# Design review: a minibinder for a Rhodoferax SCP2 domain protein

The target was an SCP2 sterol-binding domain-containing protein from Rhodoferax.

Target sequence: MLYDDLSALAQQLNDNRGARSLMEAFPKTIRIETDDGSALTLSFAGGRMAVAQGPGGEPDITVQTQPLAFARVVRGELDYSHLMAHGTLRVTKGKVSDMVLLNRILWITKRGAAA

Starting binder: MSIKEEIEEIIEEIKRKLKEQSGYLPEDDNIYWLFDDVLELFKEALKKKSDSILEGIKILFKSILEELEERERKQ

Modelled complex:
């Protein structure tokens, strides 16, 4: 479910020229650890987003979160700030301020679709 | 100093940075609506008097401030 939502987002972002420059400026690997014991890897490279099952290699950023709640964030139903405020998303490795940049990318197909 | 007062100082610094950078930031930059969203979360957390939620909100405001500081250094 979360994997499918992230994969759909990646496809949307990779088809969006406006998103390319934002993703080029964010060449990071994020590990998403979920409380069901699984992990996903988001990789931004060459202005593209890739999603993989599993923890991957050494990430720049690791977040620990709830898969159902984060899926809502990915779908644009909820902002990640609500998860962080309530402790259901935590940055356990890396710069917390990188989440601000990631958030801009997460919303670009939803806020800037007509642009 | 209380956590509320700590957060309020961070908010004021964010406001100063936004004003200083207003000529360089797009009016529809997500940082503006994220800041507004976290301010609303802050007001709600104060009503609930929850220290754990306030700690999460402080982290959010600090991350916004750090991003603004990073943008400043790249200029």
């Amino acid at each position: 479910m979360l994997y499918d939502d992230l994969s759909a987002l990646a496809q949307q972002l990779n088809d969006n020229r406006g998103a390319r420059s934002l993703m080029e400026a964010f060449p990071k690997t994020i590990r998403i650890e979920t409380d069901d014991g699984s992990a996903l890897t988001l990789s931004f490279a060459g202005g593209r987003m890739a999603v993989a099952q599993g923890p991957g290699g050494e990430p720049d950023i690791t977040v620990q979160t709830q898969p159902l709640a984060f899926a809502r964030v990915v779908r644009g139903e909820l902002d990640y700030s609500h998860l962080m405020a309530h402790g259901t998303l935590r940055v356990t490795k890396g710069k917390v301020s990188d989440m601000v940049l990631l958030n801009r990318i997460l919303w670009i197909t939803k806020r800037g679709a007509a642009a | 100093m209380s956590i509320k007062e700590e957060i309020e100082e961070i908010i004021e610094e964010i406001k100063r940075k936004l004003k200083e950078q207003s000529g360089y930031l797009p009016e529809d930059d997500n940082i503006y609506w994220l800041f507004d969203d976290v301010l609303e979360l802050f007001k709600e957390a104060l009503k609930k008097k929850s220290d754990s939620i306030l700690e999460g909100i402080k982290i959010l405001f600090k991350s916004i401030l750090e991003e603004l500081e990073e943008r400043e250094r790249k200029q």

All structures and binding effects described here, however plausible, were computed rather than measured.

## Step 1: N30W/L41S

N30W/L41S was a far poorer predicted binder than the starting baseline. The binder's Asn30 had rested against target Arg104, and its Leu41 against target Ser81 and His82. The variant could not be placed reliably. A bulky ring at one site or lost nonpolar surface at the other may have been responsible.

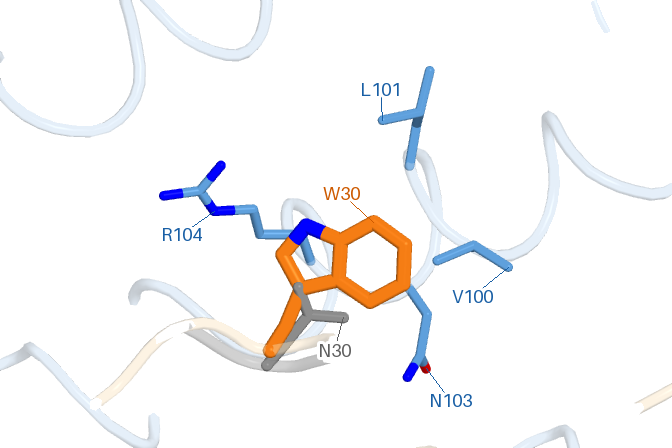
N30W overlaid on the earlier pose near target Val100, Leu101 and Arg104, with the old side chain gray, the new one orange and target residues blue. Each close-up shows one of several predicted models, with close polar atoms joined by dashes; the description keeps to bonds found in a majority of the models.

## Step 2: N30P/I59R

N30P/I59R outperformed the baseline in silico and replaced it. The pose shifted, with binder Pro30 meeting target Leu101 instead of Arg104, and binder Trp33 settling against target Val100, Leu101 and Arg104. Binder Ile59 had only grazed target Met84 and Val96, whereas Arg59 hydrogen-bonded to the Met84 backbone despite the like charge of target Arg90 nearby. Proline suits the start of a helix and arginine can reach exposed carbonyls, so either could have helped.

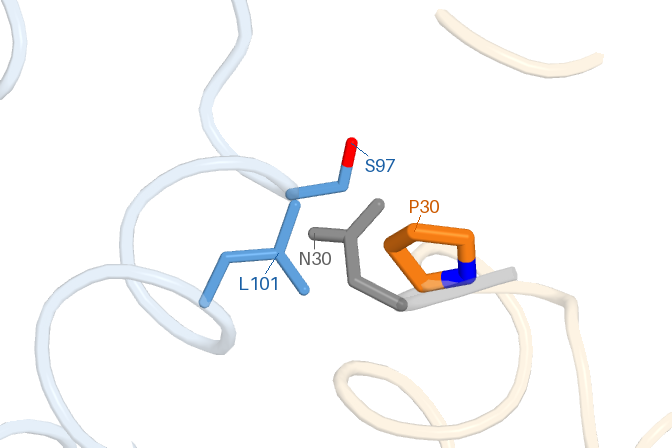
N30P near target Ser97 and Leu101, with the old binder overlaid on the new pose.

## Step 3: I53F/L60E

I53F/L60E was expected to be a much weaker binder, and had no dependable pose. In the baseline, binder Ile53 touched target His86, and binder Leu60 covered target Met84 and Ala85. Pressing a carboxylate against that nonpolar patch was probably costly, though the larger ring at 53 may have contributed.

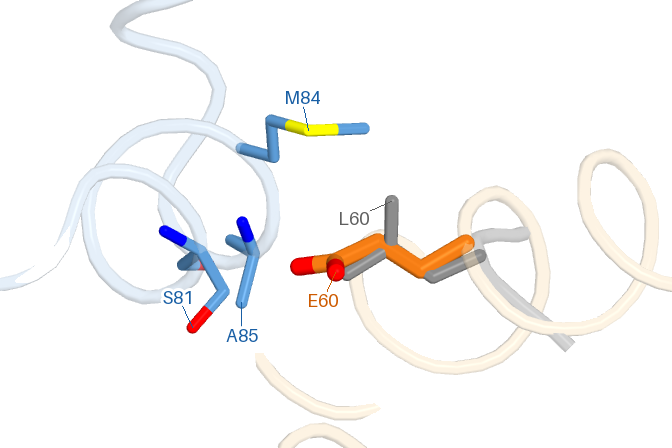
L60E near target Ser81, Met84 and Ala85.

## Step 4: I31T/D37L/G56Y/L60Y

By the score, I31T/D37L/G56Y/L60Y was far inferior. Its placement was uncertain. Binder Ile31 had barely reached target Ser97, but Asp37 had made a hydrogen bond to target Tyr80 that leucine could not. The tyrosines replaced binder Gly56 and Leu60, both beside target Ala85, and may have crowded the interface.

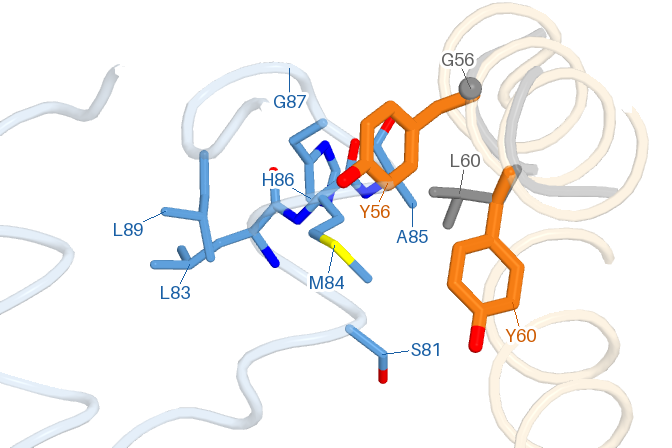
L60Y and G56Y overlaid on the earlier pose near target Met84, Ala85 and His86.

## Step 5: W33A/L34S/E44S/L60I

W33A/L34S/E44S/L60I underperformed badly in silico. Binder Trp33 and Leu34 had together covered target Val96, Ser97, Val100, Leu101 and Arg104, and shrinking both removed much nonpolar surface. The binder also lost Glu44, at the fringe of target His82, and gained a differently branched side chain at 60. With no reliable pose, these effects could not be separated.

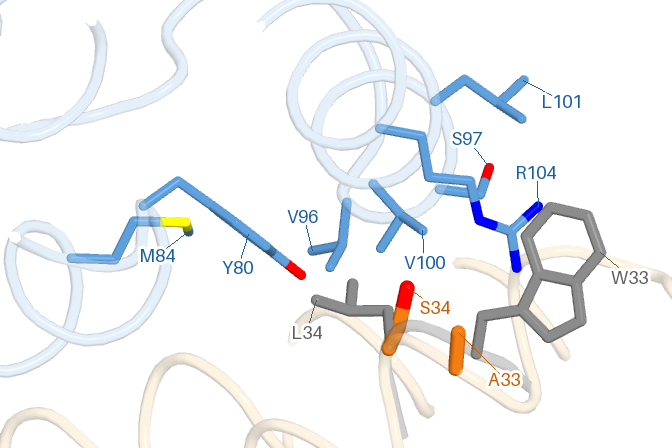
L34S and W33A near target Val96, Val100, Leu101 and Arg104.

## Step 6: L41M/E67D

L41M/E67D was a much poorer predicted binder, with no settled placement. Binder Glu67 had lain against target Lys95 and hydrogen-bonded to the backbone of Val96 and Ser97, as well as the Ser97 side chain. Aspartate kept the charge but may have been too short for these bonds. Methionine at binder position 41 also changed the shape facing target Ser81 and His82.

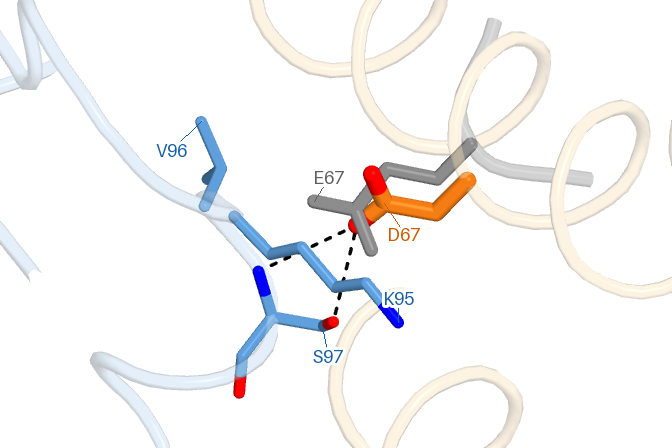
E67D near target Lys95, Val96 and Ser97.

## Step 7: I31V/D37E/G56R/R59A

I31V/D37E/G56R/R59A was inferior to the baseline by the score. Binder Val31 still just brushed target Ser97, and Glu37 kept the hydrogen bond to target Tyr80 but with less packing. The new Arg56 bonded to the backbone of target Ala85 and lay along Ala85, His86 and Gly87, while Ala59 gave up the bond to target Met84. The new contacts apparently did not offset the losses, which included binder Leu60's contact with Ala85.

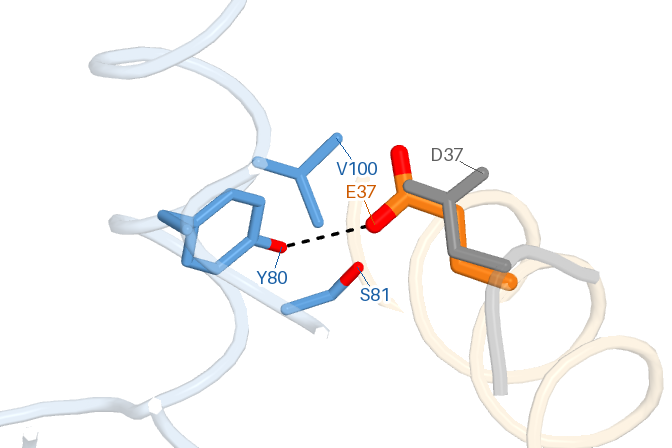
D37E near target Tyr80, Ser81 and Val100.

## Step 8: L34Y/L60A

Much weaker binding was expected of L34Y/L60A, and no trustworthy pose emerged. Binder Leu34 had fitted against target Val96, Ser97 and Val100, where tyrosine may have been too large. Alanine at binder position 60 was probably too small to cover target Met84 and Ala85.

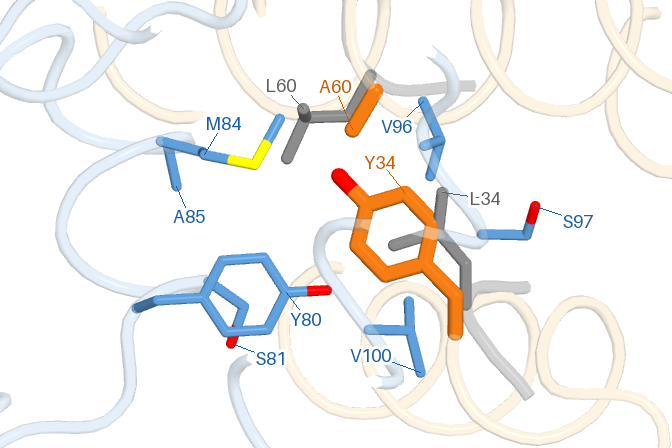
L34Y and L60A near target Met84, Ala85, Val96 and Val100.

## Step 9: L34Y/L41N

L34Y/L41N also underperformed by a wide margin in silico and could not be positioned with confidence. Binder Leu60 was intact this time, which strengthened the suspicion that Tyr34 fitted poorly by target Val96 and Val100. However, polar asparagine also replaced the binder leucine facing target Ser81 and His82, so tyrosine was not isolated.

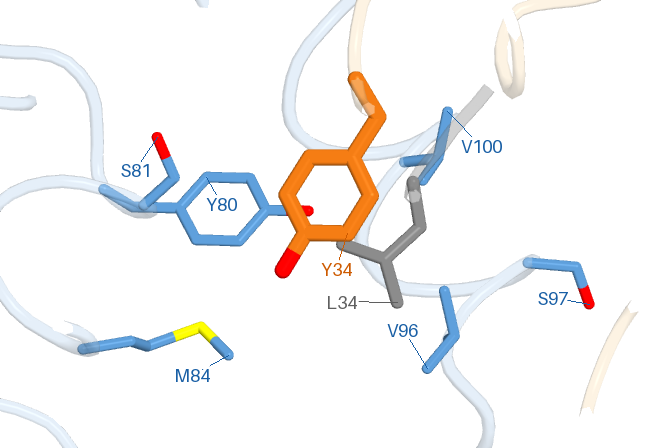
L34Y near target Val96, Ser97 and Val100.

## Step 10: D37M/L68V

D37M/L68V was a far poorer predicted binder. Binder Met37 lay against target Tyr80 and Ser81 without the aspartate's hydrogen bond, and position 68 had no consistent target contact before or after. Binder Trp33 lost target Leu101, Leu41 lost target His82, and Arg71 approached the similarly charged target Lys95. The long methionine may have disturbed the fit, but the contacts did not clearly explain so large a drop.

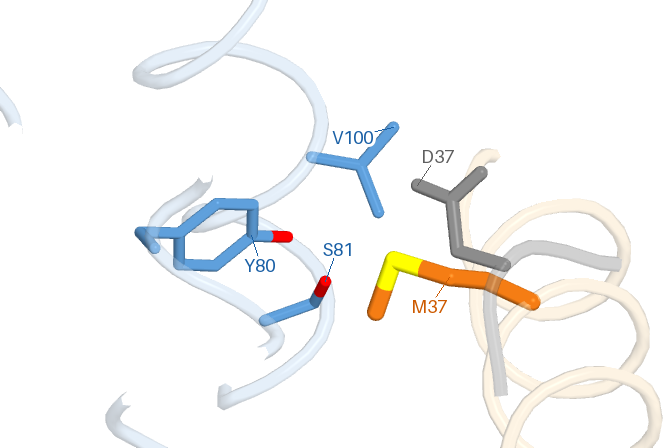
D37M near target Tyr80, Ser81 and Val100.

## Step 11: R59V/E67M

The score marked R59V/E67M as greatly inferior, and its pose was unresolved. Neither new side chain could replace the hydrogen bonds from binder Arg59 to target Met84, or from binder Glu67 to target Val96 and Ser97. Losing both polar anchors plausibly left the binder's third helix poorly located.

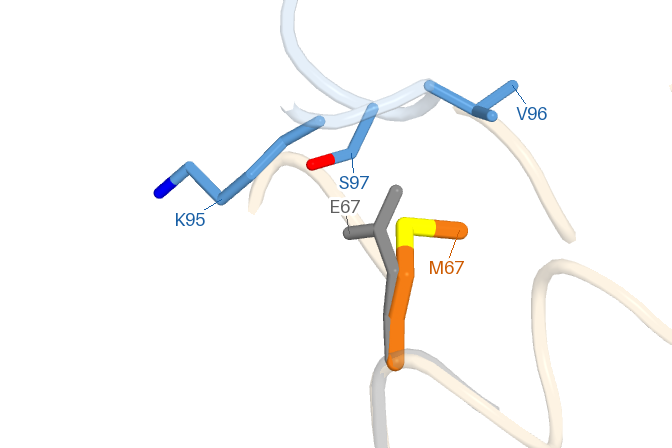
E67M overlaid on the earlier pose near target Lys95, Val96 and Ser97.

## Step 12: W33R/D37V/E40R/S50D

W33R/D37V/E40R/S50D was expected to be a stronger binder and became the baseline. Binder Arg33 kept the tryptophan's contact with target Val100, but lost Leu101 and put a like charge near Arg104. Binder Val37 only skimmed target Tyr80 and Ser81, showing that the Tyr80 hydrogen bond was dispensable here. Positions 40 and 50 stayed clear of the target. Binder Pro30 gained contact with target Ser97 and Val100, which may have helped, but the contacts otherwise offered little explanation.

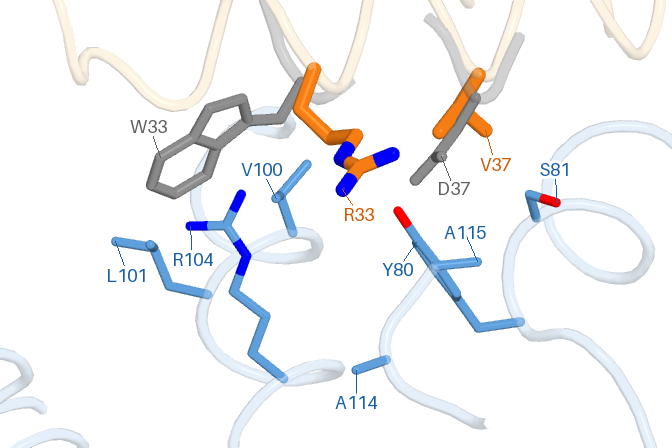
W33R and D37V near target Tyr80, Ser81, Val100 and Arg104.

## Step 13: R33H/L41I/G56R/R59V

R33H/L41I/G56R/R59V heavily underperformed the new baseline in silico. The pose shifted: binder His33 met target Ala114 instead of Val100, and Ile41 traded target Ser81 for Ala85. Binder Arg56 bonded to the backbone of target Met84 and Ala85, while Val59 touched target Val96. Binder Pro30 lost target Ser97 and Leu101, and Leu34 lost Val96. As in step 7, arginine at 56 did not appear to substitute for arginine at 59, though other edits accompanied it both times.

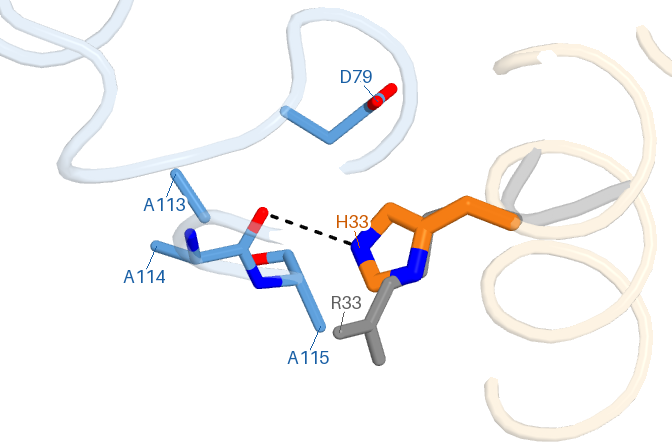
R33H near target Asp79 and Ala114, with the old binder overlaid on the new pose.

## Step 14: P30G/R33M/E44D/L60W

P30G/R33M/E44D/L60W was a much poorer predicted binder. Binder Gly30 kept little of proline's contact with target Ser97, Val100 and Leu101, Met33 stayed on Val100, and Asp44 fell short of target His82. Binder Trp60 reached past target Met84 to Leu89, Val91 and Val96, yet Arg59 lost its bond to Met84 and Leu41 left His82. The large ring may have gained its contacts at the expense of the surrounding fit.

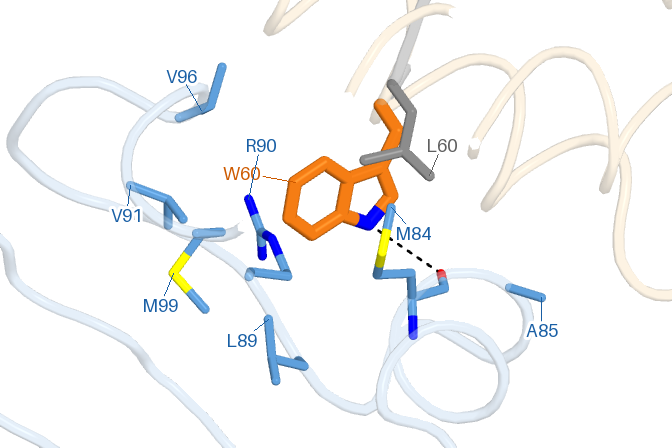
L60W near target Met84, Leu89, Val91 and Val96.

## Step 15: L34F/E67Q

L34F/E67Q proved far inferior by the score and gave no credible pose. Phenylalanine, like tyrosine earlier, may have overfilled binder Leu34's place by target Val96 and Val100. Glutamine matched binder Glu67 in length but lacked the charge, probably making it a weaker acceptor for the target's Val96 and Ser97 backbone.

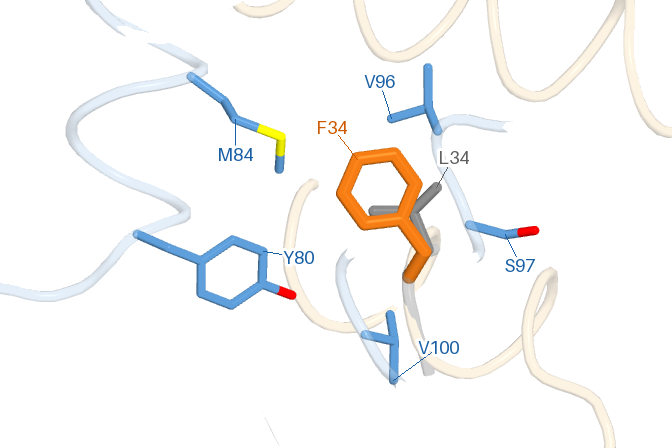
L34F overlaid on the earlier pose near target Val96, Ser97 and Val100.

## Step 16: I53M/R71A

I53M/R71A was a better predicted binder and was carried forward as the baseline. Binder Met53 touched target Ala85 and His86, as isoleucine had, while Ala71 removed a positive charge near target Lys95. Binder Glu44 now lay against target His82 and hydrogen-bonded to it, and Ile31 gained contact with target Ser97. Reduced repulsion and a more adaptable side chain at 53 were both plausible causes.

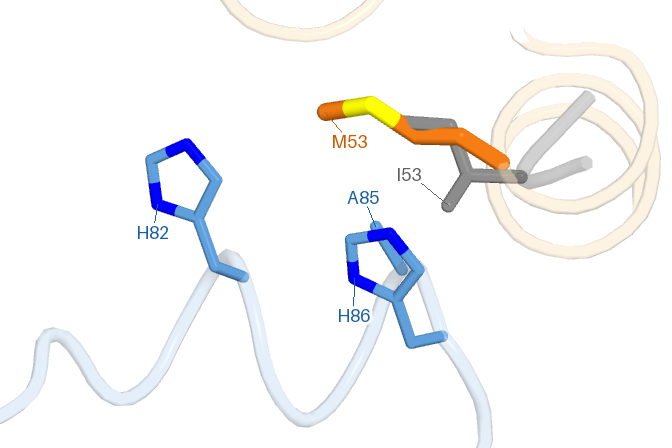
I53M near target His82, Ala85 and His86.

## Step 17: P30M/I31S/R59I/E67I

P30M/I31S/R59I/E67I was expected to be a weaker binder than that baseline. In a shifted pose, binder Met30 moved to target Arg104 and Trp107, and Ser31 lost target Ser97. Binder Ile59 only grazed target Met84 and Val96, while Ile67 lay against target Ser97, Val100 and Leu101. The hydrogen bonds from 59 and 67 were gone, and the new nonpolar contacts apparently did not compensate.

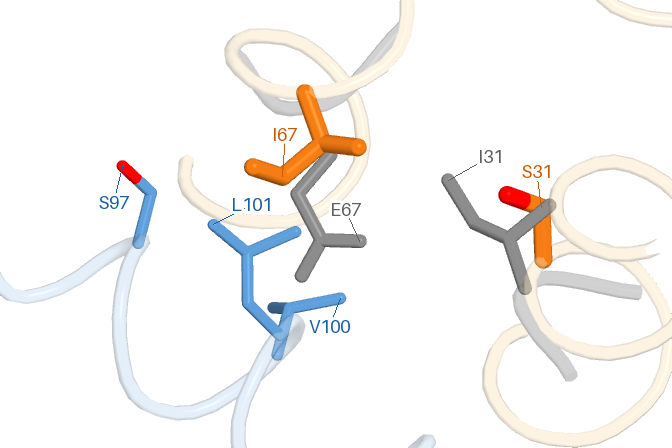
E67I and I31S near target Ser97, Val100 and Leu101, with the old binder overlaid on the new pose.

## Step 18: P30Y/I31L

P30Y/I31L underperformed the baseline in silico. Binder Tyr30 kept proline's contacts with target Val100 and Leu101 but lost Ser97, which binder Leu31 touched as isoleucine had. The contacts changed little, so proline's compact shape or rigid backbone may have mattered.

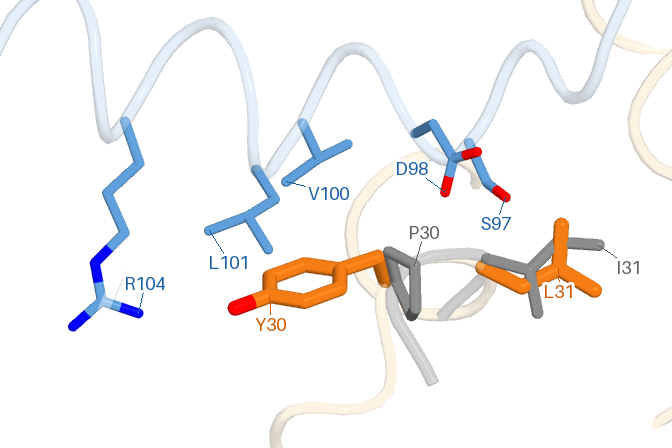
P30Y and I31L near target Ser97, Val100 and Leu101.

## The resulting design

The best design came from step 16 and carried N30P/W33R/D37V/E40R/S50D/I53M/I59R/R71A. It was a far better predicted binder than the start, with a confidently modelled interface.

Final binder: MSIKEEIEEIIEEIKRKLKEQSGYLPEDDPIYRLFDVVLRLFKEALKKKDDSMLEGIKRLFKSILEELEEAERKQ

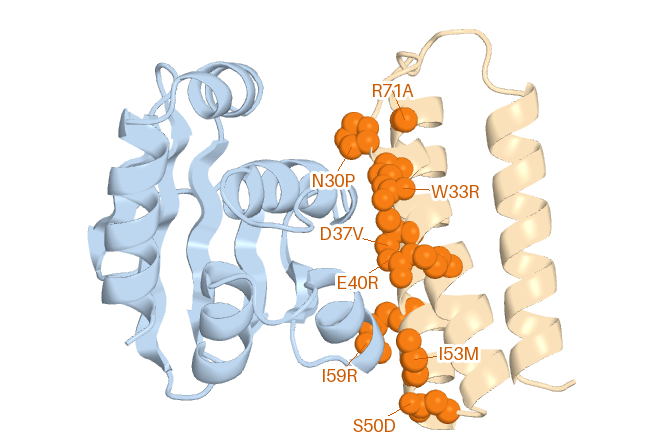
The final complex, with the target pale blue, the binder pale orange and side chains that differ from the start as orange spheres.

## What the target wants

Edits always came in groups, so preferences at single positions remained inferences.

The predictions favored compact nonpolar side chains against two target helices. On one, binder Pro30, Ile31 and Leu34 covered target Val96, Ser97, Val100 and Leu101, with Arg33 also touching Val100 and Ser63 touching Val96. On the other, binder Leu41 met target Ser81 and His82, Met53 met Ala85 and His86, and Leu60 met Met84 and Ala85. Every variant that replaced Leu34, Leu41 or Leu60 was a much poorer predicted binder, even with similar side chains.

The predictions also favored polar groups with the right reach: binder Arg59 for the target's Met84 backbone, Glu67 for the backbone at Val96 and Ser97, and Glu44 for His82. A small valine was tolerated at binder position 37, as was alanine at 71.

They weighed against aromatic rings at binder positions 30, 34 and 60, bulk at 56, a nonpolar residue at 59, a shortened or neutral side chain at 67 and, more tentatively, a positive charge at 71 near target Lys95.